# Fitting a nanobody to an SOS-response transcriptional repressor

The site on this SOS-response transcriptional repressor poses a problem of mixed chemistry. Hydrophobic side chains lie among charged groups, across both helices and loops. A binder must cover the nonpolar surface without stripping water from polar groups that it cannot then satisfy.

Target sequence: MTESIVARNTKRIIDEKCYNKGAIGRKAGYDIKKFSNMLHGRKIITDIDVFNIANALEVEPNELFKE

Starting nanobody: QVQLVESGGGPVEAGGSLRLSCAASGRTDSISFMAWFRQAPGKEREFLSVLLLRVPFTSIADSVKGRFTMSRDPAKITVYLQMNGLKPEDTAVYYCAARRSLSVDYYNNPEDYDDWGQGTQVTVSS

The two are predicted to dock like this:
């Protein structure tokens, strides 16, 4: 099972910037359960989700696809 | 239900440039990714580049980074591949592909794409 590259980078950025995961999820427009499911591969991440997450993290979308 | 038509291929001398186009028609509202692949004689299809239509994301394969650029027409579902510094090794059939899946993962393999164009031949002479 391959971890979502977007989920991996989202978790990395949250950790590096010492953000609160719940607060980022809410800022992106998700309840905490939905956001957790996205980060742990239980819910797919779409192109609209990339936009919402990137905006909440204050990064460009390409940062979420960093290898 | 999505039709893709490539154009712009042909013969070109080494060091030259070509710009490929891919026009999408049909039920294009469901397209998430559009991508370019190529297939040289006797080889498998190789990923070249991809972009998302609704989010400013573009990725280019390392093998062509710095020489190839992918872009889109903001007014219609048309993508382009600008190819500079062409080498004989770039000789291949170039394919446009579209993905209708909502997931943004797994865009580097031909199996990740639902719709394909007929291909356009690029032949680079030395």
């Amino acid at each position: 099972m391959t971890e979502s590259i977007v989920a991996r980078n989202t978790k990395r950025i949250i950790d590096e910037k010492c953000y609160n995961k719940g607060a980022i999820g809410r800022k992106a427009g998700y309840d905490i359960k939905k956001f957790s499911n996205m980060l742990h591969g239980r819910k797919i991440i779409t192109d609209i989700d990339v936009f919402n997450i990137a905006n909440a993290l204050e990064v460009e979308p390409n940062e979420l696809f960093k290898e | 239900q999505v039709q893709l038509v490539e154009s712009g291929g042909g013969p070109v001398e080494a060091g030259g440039s070509l710009r490929l186009s891919c026009a999408a028609s049909g039920r294009t509202d469901s397209i998430s990714f559009m991508a370019w692949f190529r297939q040289a004689p006797g080889k498998e299809r190789e990923f070249l580049s991809v972009l998302l239509l609704r989010v400013p994301f573009t990725s280019i394969a390392d093998s062509v980074k710095g020489r190839f650029t992918m872009s889109r027409d903001p007014a219609k579902i048309t993508v382009y591949l600008q190819m500079n510094g062409l080498k004989p090794e770039d000789t291949a059939v170039y394919y446009c592909a579209a993905r209708r899946s909502l997931s943004v993962d797994y865009y580097n393999n031909p199996e990740d794409y639902d719709d394909w164009g007929q291909g356009t031949q690029v032949t680079v002479s030395s």

All complexes and binding outcomes described here are computed, not measured. Residues are numbered sequentially along each chain, not by an antibody scheme. Every edit is to the nanobody, whose binding loops are CDR1, CDR2 and CDR3, and each trial is compared with the current lead, the best design so far. The starting design has no reliable placement on the target, so its residues have no assignable contacts.

## Trial 1: S32A/R54S/T58I

These edits remove a hydroxyl from CDR1 and, in CDR2, remove a positive charge and replace threonine with isoleucine. Together they are predicted to be harmful. The variant also lacks a dependable pose, so no contact explains the decline.

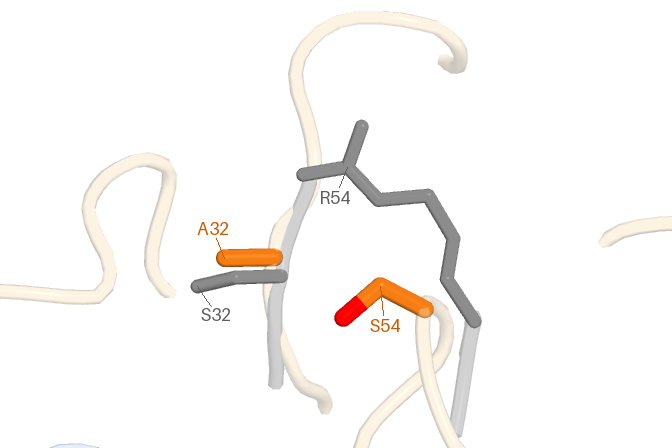
R54S and S32A, with the old binder overlaid on the new pose and no target residue near enough to draw; close-ups show old side chains gray, new ones orange and target residues blue. In every panel, a dashed line is a polar contact in that particular model; the text counts only contacts that most of the models share.

## Trial 2: P56G/L102F/Y106W

Glycine replaces the rigid Pro56 of CDR2, while Leu102 and Tyr106 of CDR3 become larger aromatics. The prediction is a harmful change. Added flexibility or bulk could be responsible, but the placement remains too uncertain to tell.

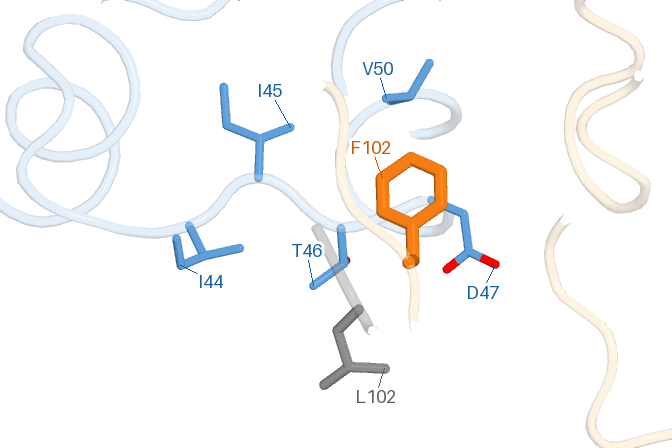
L102F beside target residues Ile44 to Asp47 and Val50.

## Trial 3: S103L/V104I/Y106N

In CDR3, positions 103 and 104 become more hydrophobic and position 106 trades its ring for an amide. This combination is predicted to be harmful, and no credible interface emerges to show why.

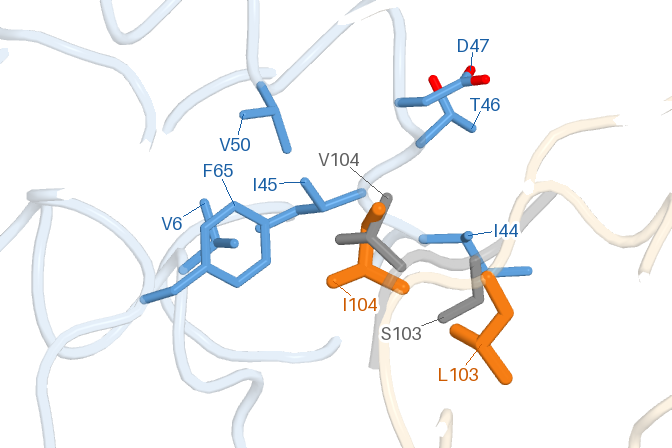
V104I and S103L near target Val6, Ile44, Ile45 and Phe65.

## Trial 4: S103N/D105T

Ser103 in CDR3 becomes an amide, and the nearby Asp105 loses its negative charge. The pair is predicted to be harmful. The binder's position is still unresolved, leaving the cause unknown.

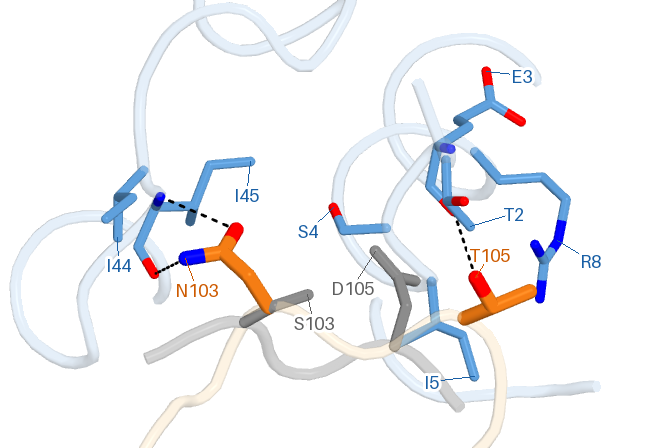
D105T and S103N near target Thr2, Arg8, Ile44 and Ile45, with the old binder overlaid on the new pose.

## Trial 5: V55I

Val55 in CDR2 grows by one carbon and keeps its branched shape. The edit is predicted to be harmless but brings no real gain, and the pose stays uncertain. The starting design remains the current lead.

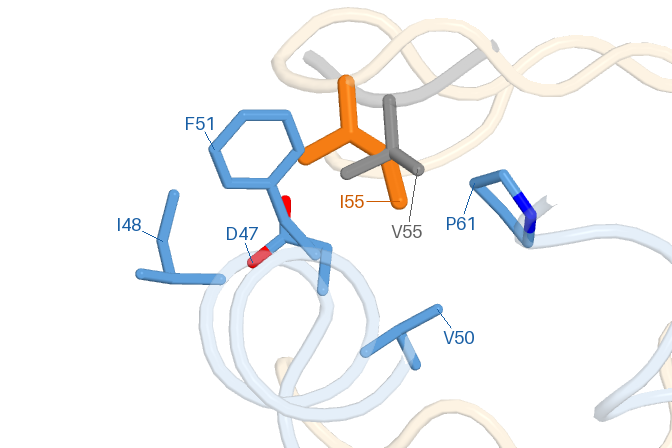
V55I beside target Asp47, Val50, Phe51 and Pro61.

## Trial 6: V55T/P56R/Y106F

CDR2 gains a hydroxyl and a positive charge, while Tyr106 in CDR3 loses its hydroxyl. A harmful effect is predicted. Without a trustworthy pose, it cannot be traced to either loop.

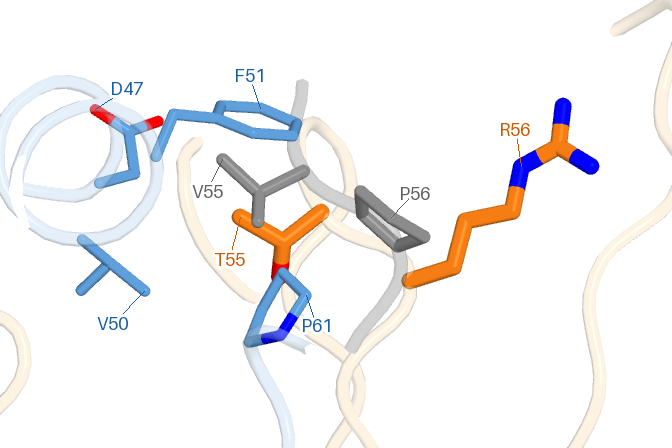
V55T and P56R near target Asp47, Val50, Phe51 and Pro61.

## Trial 7: R54E/V55L/T58L

Within CDR2, the charge at position 54 is reversed and leucines enter at 55 and 58. The set is predicted to be harmful, again with no defined contacts to interpret.

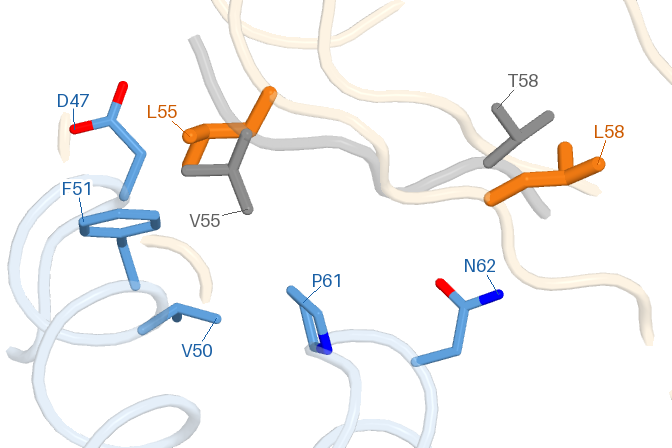
V55L and T58L near target Val50, Phe51, Pro61 and Asn62.

## Trial 8: S103N/D105T/N108S

The two CDR3 edits of trial 4 return, joined by a shortening of Asn108 to serine. The three are predicted to be helpful, and the variant becomes the current lead.

A well-defined complex now appears. Binder Asn103 rests against target Ile44 and hydrogen-bonds to the backbone of Ile45. Binder Thr105 touches target Thr2 and makes a backbone hydrogen bond to Arg8. Binder Ser108 hydrogen-bonds to target Glu67 through both backbone and side chain.

Only N108S separates this variant from trial 4, so it makes the difference in this background, perhaps because a short hydroxyl reaches Glu67 with better geometry than an amide. Whether it would help alone is untested.

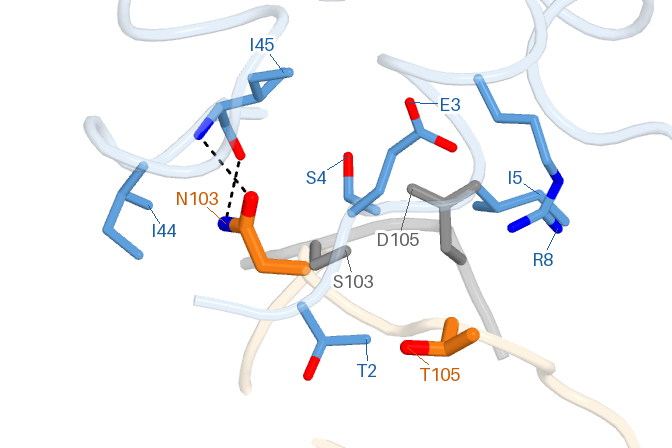
D105T and S103N near target Thr2, Arg8, Ile44 and Ile45, with the earlier binder superposed on the new pose.

## Trial 9: L102R

Leu102 of CDR3 lies against target Thr46, Asp47 and Phe65. Replacing it with arginine is predicted to be harmful, and the defined pose is lost. Although arginine could in principle pair with Asp47, this position probably needs leucine's nonpolar fit more than a charge.

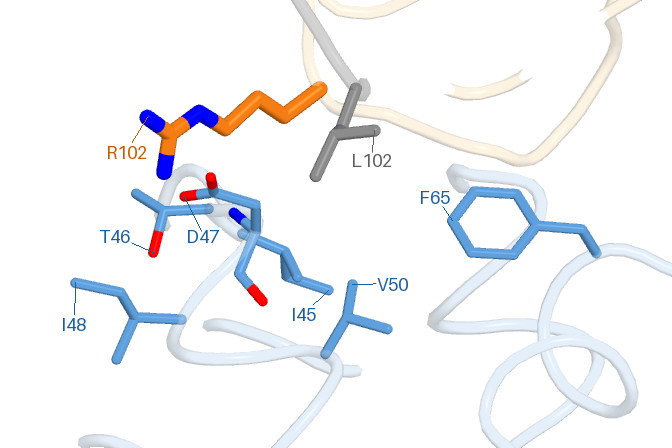
L102R, overlaid on the earlier design's pose, beside target Thr46, Asp47 and Phe65.

## Trial 10: R54M/N103D/Y107L

Binder Arg54 forms a salt bridge with target Asp47, and binder Asn103 bonds to the target's Ile45 backbone. Binder Tyr107 contacts target Ile5 and makes a backbone hydrogen bond to Glu67. Changing all three is predicted to be harmful, leaving no reliable pose. The edits remove a positive charge, a hydrogen-bond donor and a ring, and any of these losses might matter.

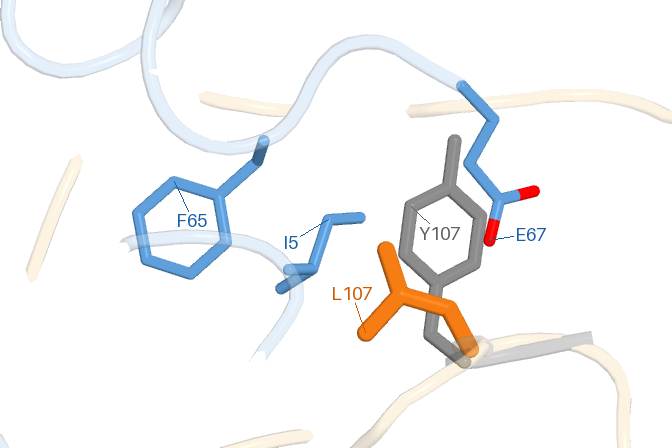
Y107L beside target Ile5, Phe65 and Glu67.

## Trial 11: F57S

Phe57 in CDR2 covers target Asn62 and Phe65. Serine in its place is predicted to be very harmful, and the binder no longer settles in a clear position. A small polar side chain probably leaves bare the surface that the ring buried.

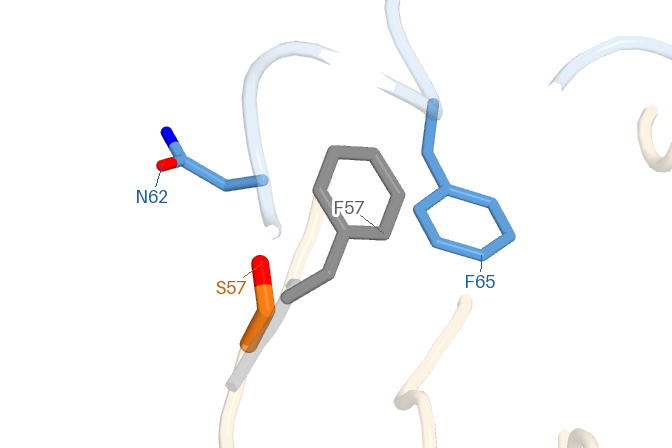
F57S, overlaid on the earlier design's pose, beside target Asn62 and Phe65.

## Trial 12: V55W/Y107R/S108N

Binder Val55 nestles among target Val50, Phe51 and Phe65, while binder Tyr107 and Ser108 hold target Glu67. The prediction for this set is strongly harmful, with no dependable pose. Tryptophan may crowd the hydrophobic patch, and arginine may pack poorly against target Ile5. Restoring Asn108 also undoes the edit that distinguished trial 8 from trial 4, but the three effects cannot be separated.

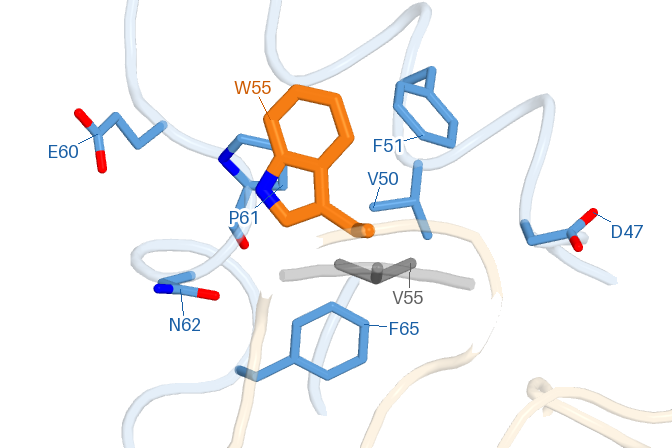
V55W near target Val50, Phe51, Pro61 and Phe65.

## Trial 13: L52I/V55I

In CDR2, Leu52 touches target Phe65, and Val55 touches Val50, Phe51 and Phe65. Two isoleucines here are predicted to be very helpful, and both pass into the current lead.

Ile52 keeps its contact, while Ile55 keeps all three and also reaches target Asp47. Elsewhere, binder Tyr107 gains a hydrogen bond to the target's Phe65 backbone, and binder Pro56 loses touch with target Pro61. The pair plausibly fills the hydrophobic patch more snugly. V55I alone made no real difference in trial 5, so the gain may depend on L52I, on the CDR3 edits since adopted, or on both.

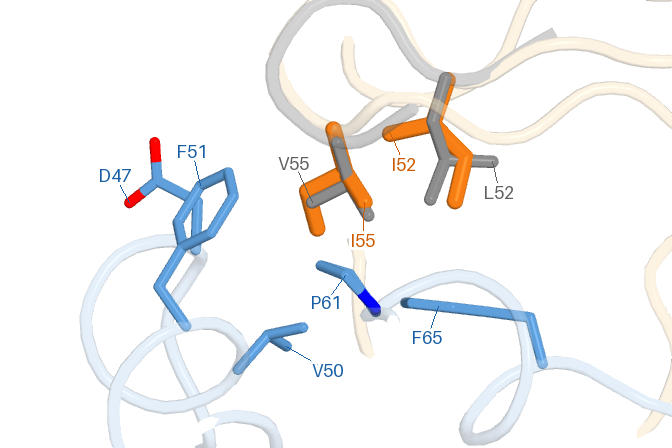
V55I and L52I near target Asp47, Val50, Phe51 and Phe65.

## Trial 14: F57M/Y106K

Binder Phe57 meets target Asn62 and Phe65, and binder Tyr106 leans on target Glu67. Exchanging both rings for flexible chains is predicted to be severely harmful, and the pose becomes uncertain. Lost aromatic packing is a likely cause, though neither edit is tested alone.

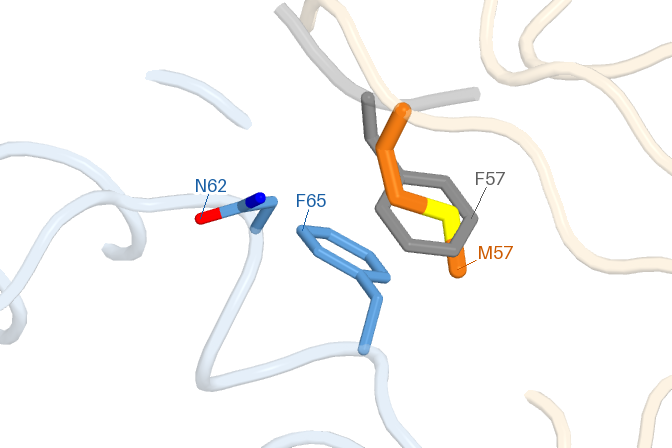
F57M beside target Asn62 and Phe65.

## Trial 15: I52V/R54Y/Y106R

Binder Ile52 contacts target Phe65, Arg54 pairs with target Asp47, and Tyr106 rests on target Glu67. The combined change is predicted to be very harmful.

Val52 still touches Phe65, but Tyr54 finds no lasting partner and Arg106 only grazes target Ile5, Arg8 and Glu67. Binder Ile55 loses target Asp47, Pro56 loses target Phe51, and Ser108 loses its backbone bond to Glu67. A new contact between binder Phe57 and target Lys66 does not compensate. The missing salt bridge and looser packing probably both contribute.

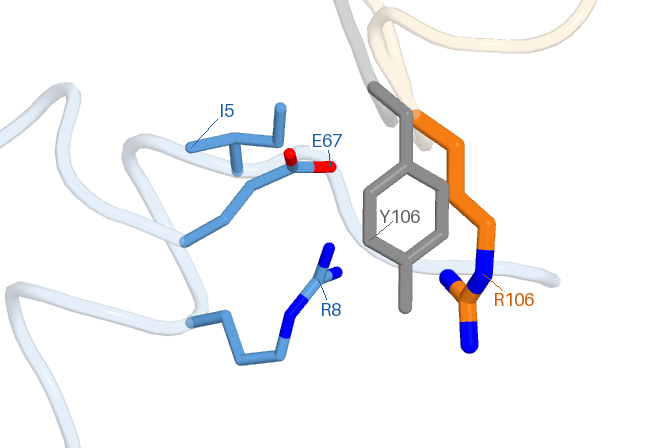
Y106R beside target Ile5, Arg8 and Glu67.

## Trial 16: F33Y/L102I/T105N

Phe33 of CDR1 and Leu102 of CDR3 both touch target Phe65, while binder Thr105 engages target Thr2 and Arg8. These chemically modest edits are predicted to be highly harmful, and no clear pose survives. An added hydroxyl or a shifted branch may disturb the fit around Phe65, although T105N could equally be responsible.

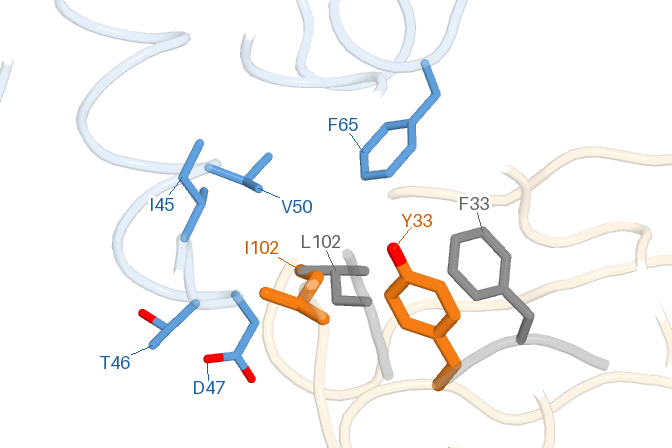
L102I and F33Y near target Thr46, Asp47 and Phe65.

## Trial 17: D112E

Asp112 in CDR3 has no persistent contact with the target. Lengthening it to glutamate is predicted to be helpful, and the edit joins the current lead. Glu112 makes no steady contact either, but binder Val104 now packs against target Ile5. The effect may be indirect, through the shape of the loop.

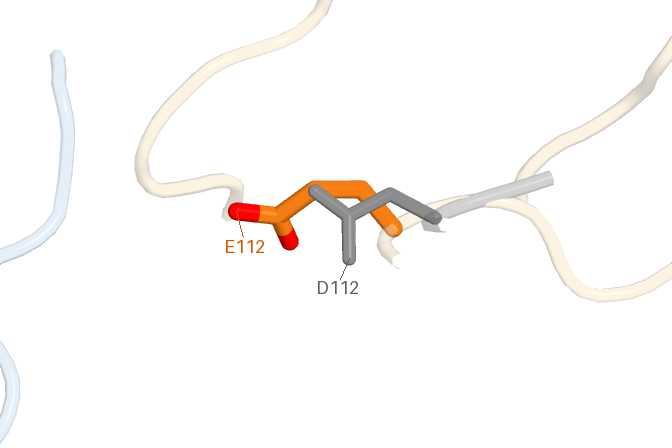
D112E, with no target residue near enough to draw.

## Trial 18: R99I

Arg99, near the start of CDR3, likewise lacks a stable target contact. Isoleucine here is predicted to be helpful and is carried forward. It gains no steady contact, so the interface does not explain the result. A branched, uncharged residue might support the loop better.

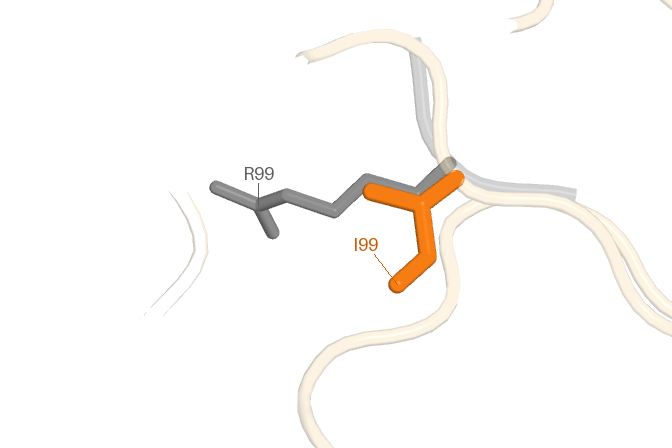
R99I, with no target residue close enough to show.

## Trial 19: F57L

Binder Phe57 still lies against target Asn62 and Phe65. Leucine keeps the hydrophobic character without the ring, and is predicted to be very harmful. Leu57 touches the same two residues, so the identity of its partners does not explain the drop. Read alongside the serine and methionine variants, the result suggests a need for a broad, flat aromatic face.

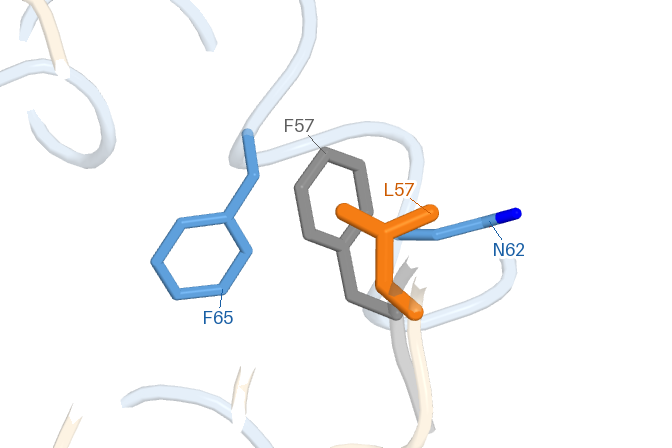
F57L beside target Asn62 and Phe65.

## What this target wants from a binder

The best design is that of trial 18, carrying L52I/V55I/R99I/S103N/D105T/N108S/D112E. It has a confidently modelled interface and is predicted to bind far better than the starting nanobody.

Final nanobody: QVQLVESGGGPVEAGGSLRLSCAASGRTDSISFMAWFRQAPGKEREFLSVLILRIPFTSIADSVKGRFTMSRDPAKITVYLQMNGLKPEDTAVYYCAAIRSLNVTYYSNPEEYDDWGQGTQVTVSS

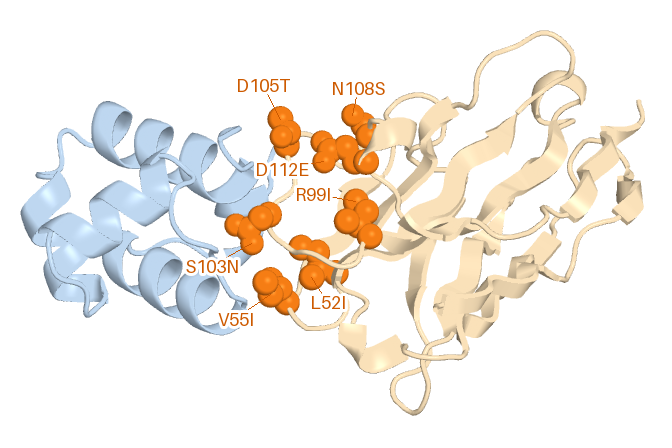
The final complex, with the target pale blue, the binder pale orange and side chains that differ from the start as orange spheres.

The predictions favor a close-fitting hydrophobic cluster around target Phe65, built from binder Phe33, Ile52, Ile55, Phe57, Leu102 and Tyr107. Binder Ile55 and Pro56 extend this cover to target Phe51. The clearest single-position preferences are for the aromatic ring at 57 and for leucine over arginine at 102.

Around that cluster, the modelled interface uses specific polar partners. Binder Arg54 supplies a positive charge for target Asp47, Asn103 bonds to the target's Ile45 backbone, and Thr105 makes a backbone bond to target Arg8. Binder Val104 pairs backbone to backbone with target Ile5. Target Glu67 is held by the binder's two tyrosines at 106 and 107 and the small hydroxyl of Ser108. Most of these positions were changed only in groups, so their individual importance is less certain. Away from the contacts, the predictions favor Ile99 and Glu112.

They disfavor nonaromatic replacements for Phe57 and a charge at 102. They also argue, more tentatively, against tryptophan at 55, removing Arg54, restoring Asn108, and trading either of those tyrosines for a basic side chain, even with an acidic target residue close by.